User: Which surface does this binder cover? The target is a type III secretion system chaperone from Thalassomonas.

Target: MTEHTTHLQAWLNEMGRQQGTNFTLDEQGRCFIKANDETSLCLFGIAGSDHFYINVELIEVPVTAAENLFKCALSLNLFQQETRGATIAFDDQANMLMLCYSGSYESNSFQDFSNVLNNMIDLTASLKPQLQESLSDHAQGSAPLQETAPFMHEGGLRL

Starting binder: ESDEEALRELFFDLRFLQIKLAVLGQSGPDNASLIRETLREAIRVARRIRAVLRRRRPTSDDPAAYDRQLRRVDERIRWFERALRAA

The two are predicted to dock like this:
Amino acid sequence: MTEHTTHLQAWLNEMGRQQGTNFTLDEQGRCFIKANDETSLCLFGIAGSDHFYINVELIEVPVTAAENLFKCALSLNLFQQETRGATIAFDDQANMLMLCYSGSYESNSFQDFSNVLNNMIDLTASLKPQLQESLSDHAQGSAPLQETAPFMHEGGLRL
Amino acid sequence: ESDEEALRELFFDLRFLQIKLAVLGQSGPDNASLIRETLREAIRVARRIRAVLRRRRPTSDDPAAYDRQLRRVDERIRWFERALRAA
Repeated sequence: MTEHTTHLQAWLNEMGRQQGTNFTLDEQGRCFIKANDETSLCLFGIAGSDHFYINVELIEVPVTAAENLFKCALSLNLFQQETRGATIAFDDQANMLMLCYSGSYESNSFQDFSNVLNNMIDLTASLKPQLQESLSDHAQGSAPLQETAPFMHEGGLRL
Repeated sequence: ESDEEALRELFFDLRFLQIKLAVLGQSGPDNASLIRETLREAIRVARRIRAVLRRRRPTSDDPAAYDRQLRRVDERIRWFERALRAA
């Protein structure tokens, strides 16, 4: 284990102590956290990187008529400036839209790390229904819905 | 069903390895050995995906979807192989 994956493991140990469970990085430096029935996060560190990474699967892209879904995802990226670098991305091999975040160990405290995790969980819960609705609207040609600007919540401060 | 679970895990592993490659490439030249090792693992995972897809295609209700996935995986394997030779 490198010093950077050791740093992430130390944060996971503190989170586990607070929650009464164990969070352990595997041999590849990954930890899978099931936040609820619909949200699972993959947290990881990479040797030689001073950043930690969080990935969440959002929705599988349908084989046909995915234009509204991609348009919705791109629009949500534009209007989500409050997620502090979280991004909707496309995995073309798995055909999956993802929510992705990276942060520096140096510029984040343990509390900042905890806040990011809560923000990712909250954001996933907000994004999935909106993306799913864009699939239902494809036949109507409806204009994209505008959400109010702040989906960012300070309420994601605790696990 | 077992093949579907295996594919999900393999696609997850491939996604992680591709992110790892991108990160290692941004960190400068000191990571050449790690990049080569990661590319070798990515090739192994992608070849396993290809093998599962080839096994499932003959009995699929949608062989065109499998053909599209196979083309994408083949292109990705060739890309990894070229990158490995250059690394």

Expert: It covers target strands bearing F32, F44, Y53 and the charged R30, E57 and D91, plus loops around I46 and Q93. Binder helix 1 makes most contacts, with helix 3 beside the target's Q93 loop. All structures and binding effects here are computed, not measured.

User: Taking the best design so far as the template, what does V45T+Q69R do to the binder?

Expert: Predicted affinity rises, and this variant becomes the template. Q69 on helix 3 only grazes target Q93, whereas the longer arginine hydrogen-bonds to its backbone. Position 45 has no steady contact either way, but binder E41 gains a hydrogen bond to target Q28. Either substitution could contribute.

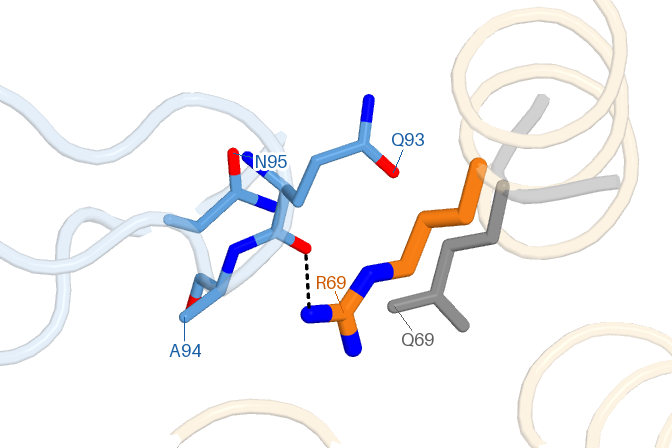
Q69R near target Q93, A94 and N95, with the old side chain gray, the new one orange and target residues blue. Dashes in these pictures mark polar contacts in a single prediction; the description keeps to bonds found in a majority of the models.

User: What about V23L+A65I?

Expert: Predicted affinity falls sharply, and no reliable pose emerges. V23 rests against target I46 and Y53, while A65 brushes target V63. Both replacements are larger, so crowding is plausible.

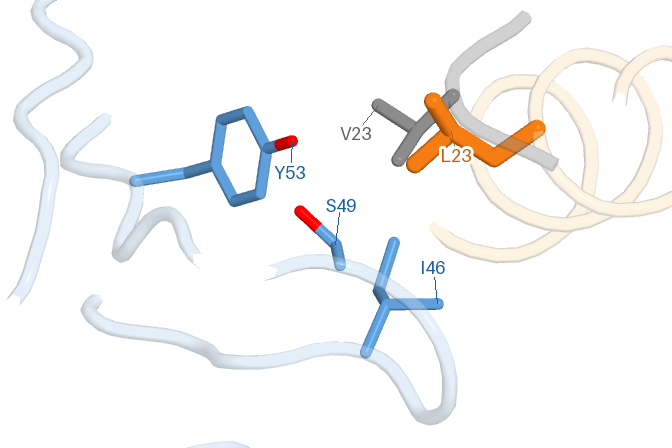
V23L beside target I46, S49 and Y53.

User: And R15A+K20E+E41I?

Expert: The calculation strongly disfavors it and cannot place the binder confidently. In the template, R15 forms salt bridges with target E57 and D91, K20 lies against target I46, and E41 bonds to target Q28. Removing a positive charge from between acids is a likely cost, though it is not isolated.

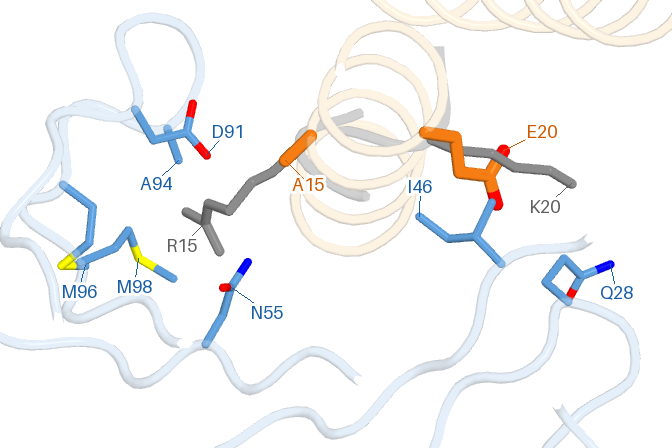
R15A and K20E, with target residues including Q28, I46, D91 and M98.

User: How does F11K+A65R+R76S fare?

Expert: There is a large fall in predicted affinity. F11 covers target Q93 and A94, but lysine finds no lasting contact. S76 trades arginine's salt bridge with target D92 for a hydrogen bond to Q93. R65 gains a salt bridge with target E60, apparently too little compensation.

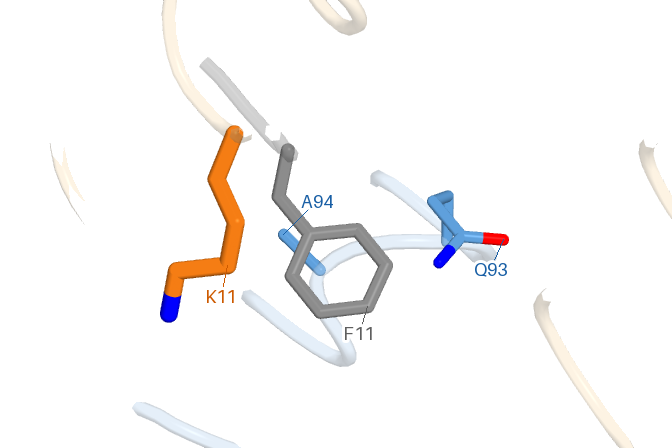
F11K beside target Q93 and A94.

User: What happens with D13I+V23F+R72E?

Expert: It is heavily disfavored by the calculation, leaving the pose uncertain. Isoleucine cannot keep D13's salt bridge with target R30, and phenylalanine may overfill valine's place by target I46 and Y53. R72 hydrogen-bonds to target D92 and Q93, and glutamate there could repel D92.

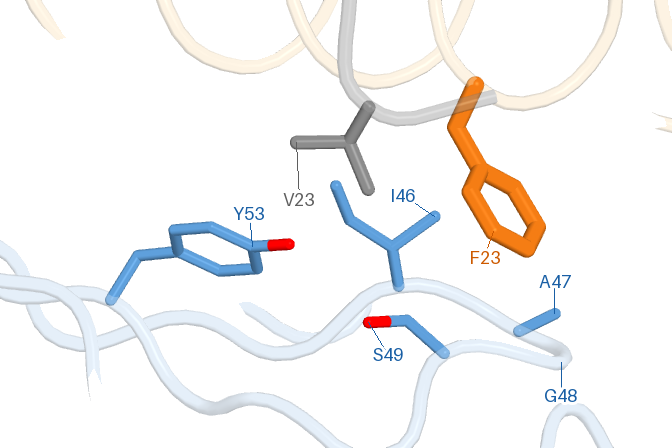
V23F among target I46, A47, G48, S49 and Y53.

User: And L14I+F16Y+R72N?

Expert: Predicted affinity falls. Y16 keeps phenylalanine's packing on target Q28, R30 and F44 and adds hydrogen bonding to Q28. However, I14 only skims target Q93, where leucine packs, and the shorter N72 loses arginine's hydrogen bonds to that loop. These losses may outweigh the gain.

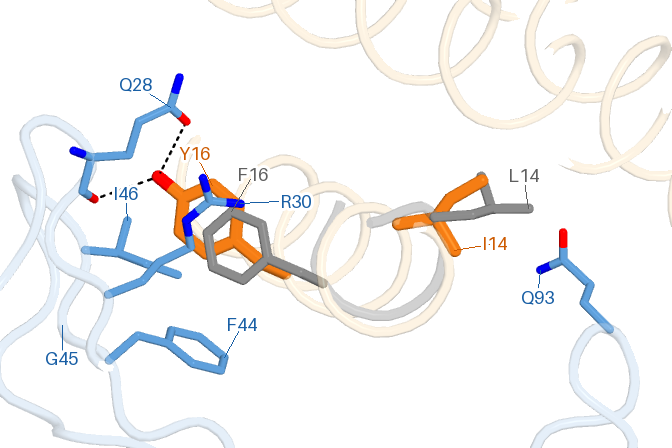
F16Y and L14I, with target residues including Q28, R30, F44 and Q93.

User: What does L14D+R72K do?

Expert: Predicted affinity drops steeply. D14 largely loses leucine's contact with target Q93. K72 replaces arginine's backbone hydrogen bonds with a salt bridge to target D92, while binder R76 loses its contacts with D92 and Q93. Keeping the charge at 72 is not enough in this combination.

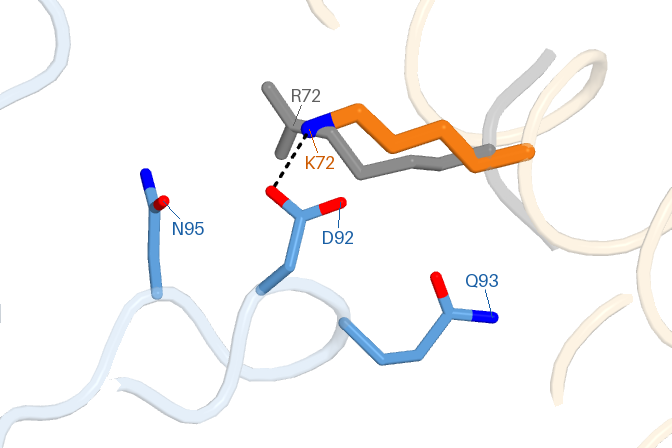
R72K near target D92, Q93 and N95.

User: How about L14Y+R15G?

Expert: This pair is strongly disfavored by the calculation, with no dependable pose. Glycine removes R15's salt bridges and its packing on target M98, and tends to destabilize helices. Tyrosine may also fit poorly where L14 meets target Q93.

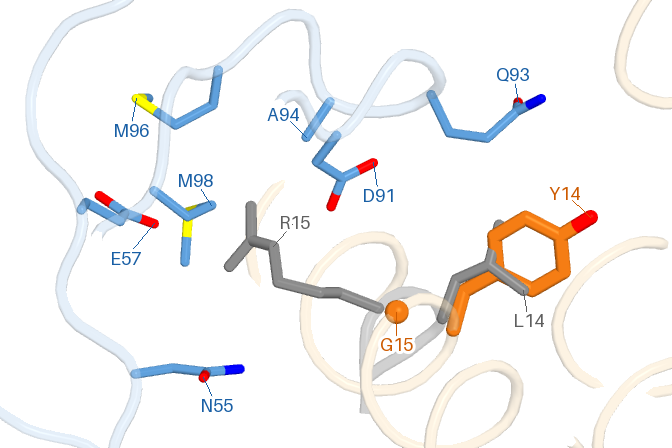
R15G and L14Y, with target residues including E57, D91, Q93 and M98.

User: What comes of Q18R+R69Y?

Expert: The calculation favors it, so it becomes the template. Q18 has no steady contact, but R18 forms salt bridges with target D91 and D92 and lies against Q93. Y69 gives up arginine's bond to the Q93 backbone, instead hydrogen-bonding to target E60 and packing on A94 and N95. Both suit their surroundings, and the credit cannot be divided.

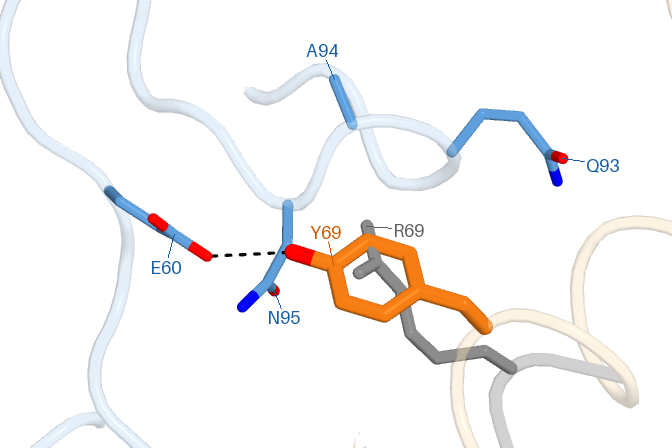
R69Y with target E60, Q93, A94 and N95.

User: And L24E+L34A?

Expert: Predicted affinity is essentially unchanged, so the template stays. L24 only brushes target I46 and A47, and glutamate loses that marginal contact. Position 34 on helix 2 makes no steady contact with either side chain.

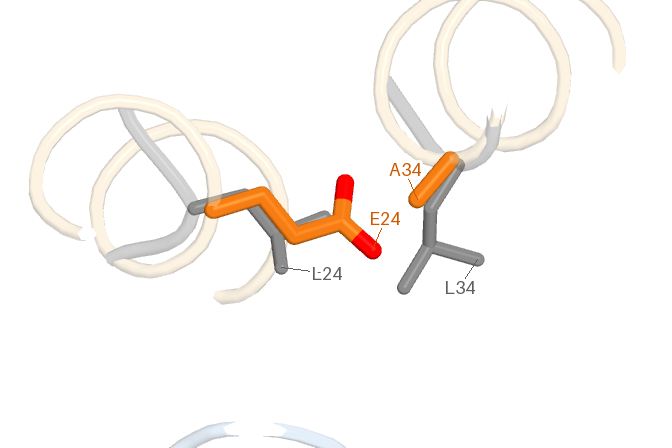
L24E and L34A, with the old binder overlaid on the new pose and no target residue close enough to draw.

User: What about K20V+S27I?

Expert: The calculation shows no clear preference, and neither substitution is kept. Valine packs on target I46 as lysine does, suggesting that charge matters little for this contact. In a binder loop, S27 grazes target G48, while I27 packs on G48 and S49 without evident benefit.

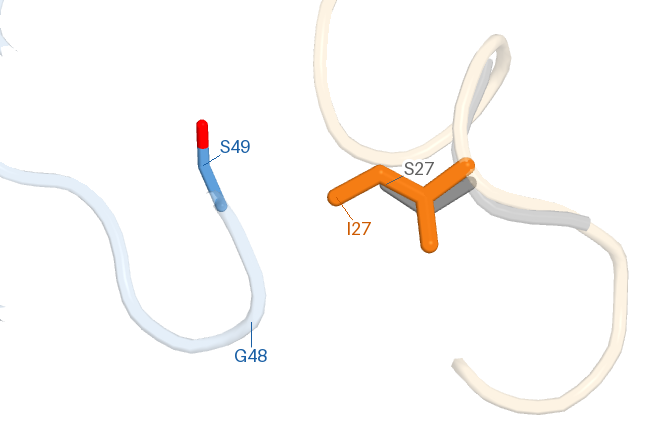
S27I by target G48 and S49, with the old binder overlaid on the new pose.

User: And L34V+V73I?

Expert: Predicted affinity holds about level, leaving the template as it is. Position 34 still has no stable contact, and isoleucine at 73 just skims target Q93, as valine does.

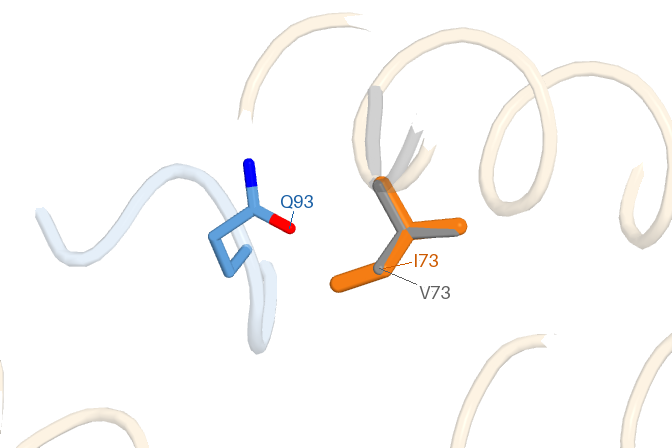
V73I near target Q93, with the old binder overlaid on the new pose.

User: How does E9R+F12L+L34D fare?

Expert: Predicted affinity rises, making this the template. In the preceding template F12 packs on target E57, whereas L12 only lightly touches target R30, F32 and E57. Positions 9 and 34 have no steady contact before or after. The contacts do not explain the gain.

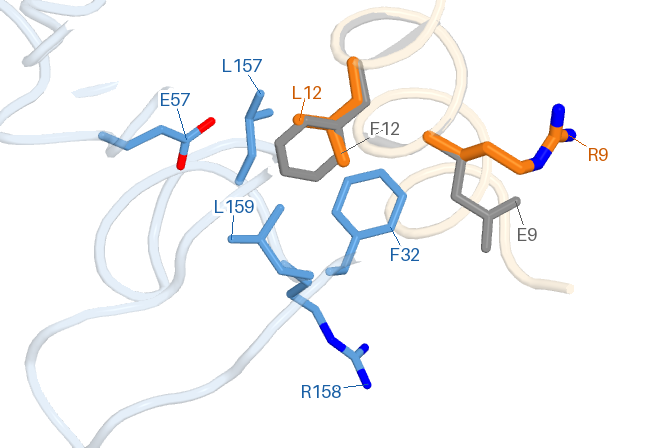
F12L and E9R near target F32, E57 and L157 to L159, with the old binder overlaid on the new pose.

User: What does F11N+R15G+R48E do?

Expert: It brings a large fall in predicted affinity, and the pose shifts. N11 hydrogen-bonds to target Q93 and stays against A94, but loses phenylalanine's packing on target L157. G15 cannot bridge target E57 and D91, and binder Y69 loses its bond to target E60. Position 48 has no steady contact either way, so the helix 1 substitutions are likelier causes.

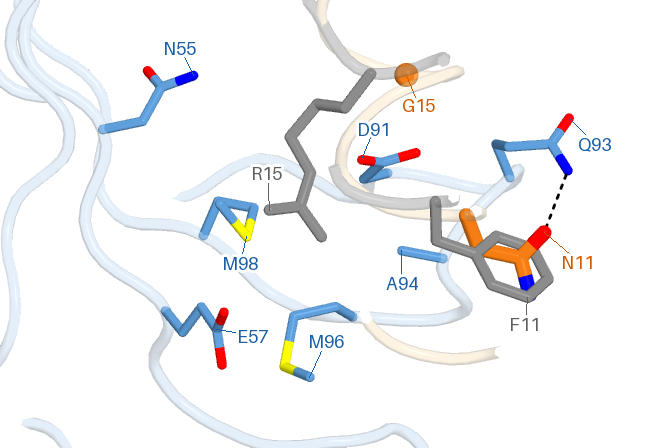
R15G and F11N, with target residues including E57, D91, Q93 and A94.

User: And I19Q+Y69R?

Expert: The calculation disfavors it. Q19 keeps isoleucine's contact with target F44 and adds a hydrogen bond to target N55. R69 bonds to the backbone of target A94, replacing tyrosine's packing and its bond to E60. The pose moves, and binder R76 loses its salt bridge with target D92. Losing the ring or placing a polar group against F44 could be responsible.

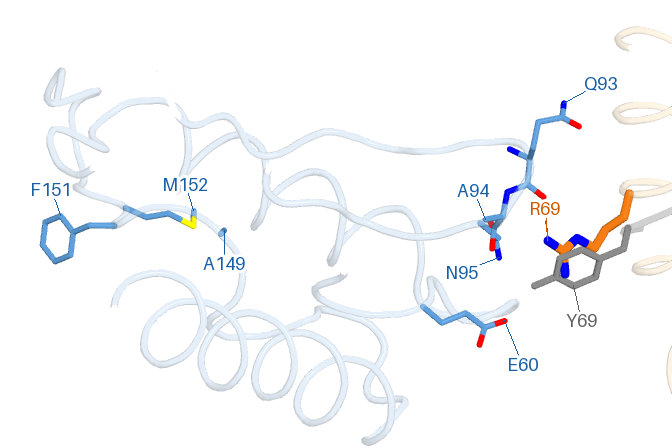
Y69R, with target residues including E60, Q93, A94 and N95.

User: Which design is best overall?

Expert: The template carrying E9R+F12L+Q18R+L34D+V45T+Q69Y relative to the start. The calculation favors it by a wide margin over the starting binder and models its interface confidently.

Final binder: ESDEEALRRLFLDLRFLRIKLAVLGQSGPDNASDIRETLREAIRTARRIRAVLRRRRPTSDDPAAYDRYLRRVDERIRWFERALRAA

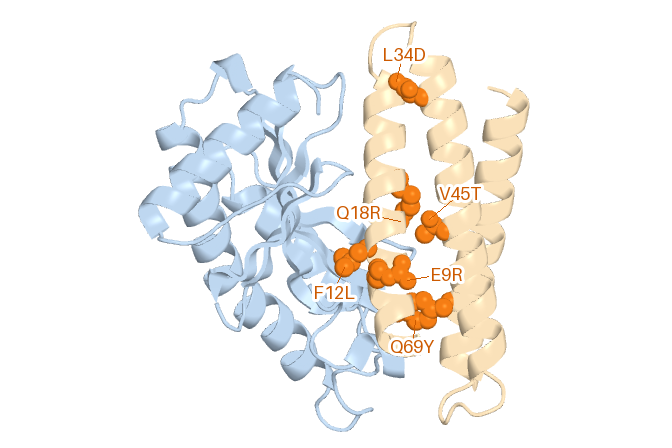
The final complex, with the target pale blue, the binder pale orange and side chains differing from the start as orange spheres.

User: What does this target want from a binder?

Expert: The predictions favor arginines at binder positions 15, 18, 72 and 76, facing the target's acidic E57, D91 and D92, and aspartate at 13 opposite target R30. Around the target's Q93 loop, they favor F11, L14 and Y69, whose hydroxyl reaches target E60. Binder F16, I19 and the compact V23 supply nonpolar packing across target F44, I46 and Y53.

Because substitutions come in groups, these preferences are inferences. Binder positions 20, 24, 27, 34 and 73 appear tolerant. The predictions argue against removing R15, enlarging V23, replacing L14 or R72, making position 11 polar, or giving up existing packing and salt bridges for a new hydrogen bond.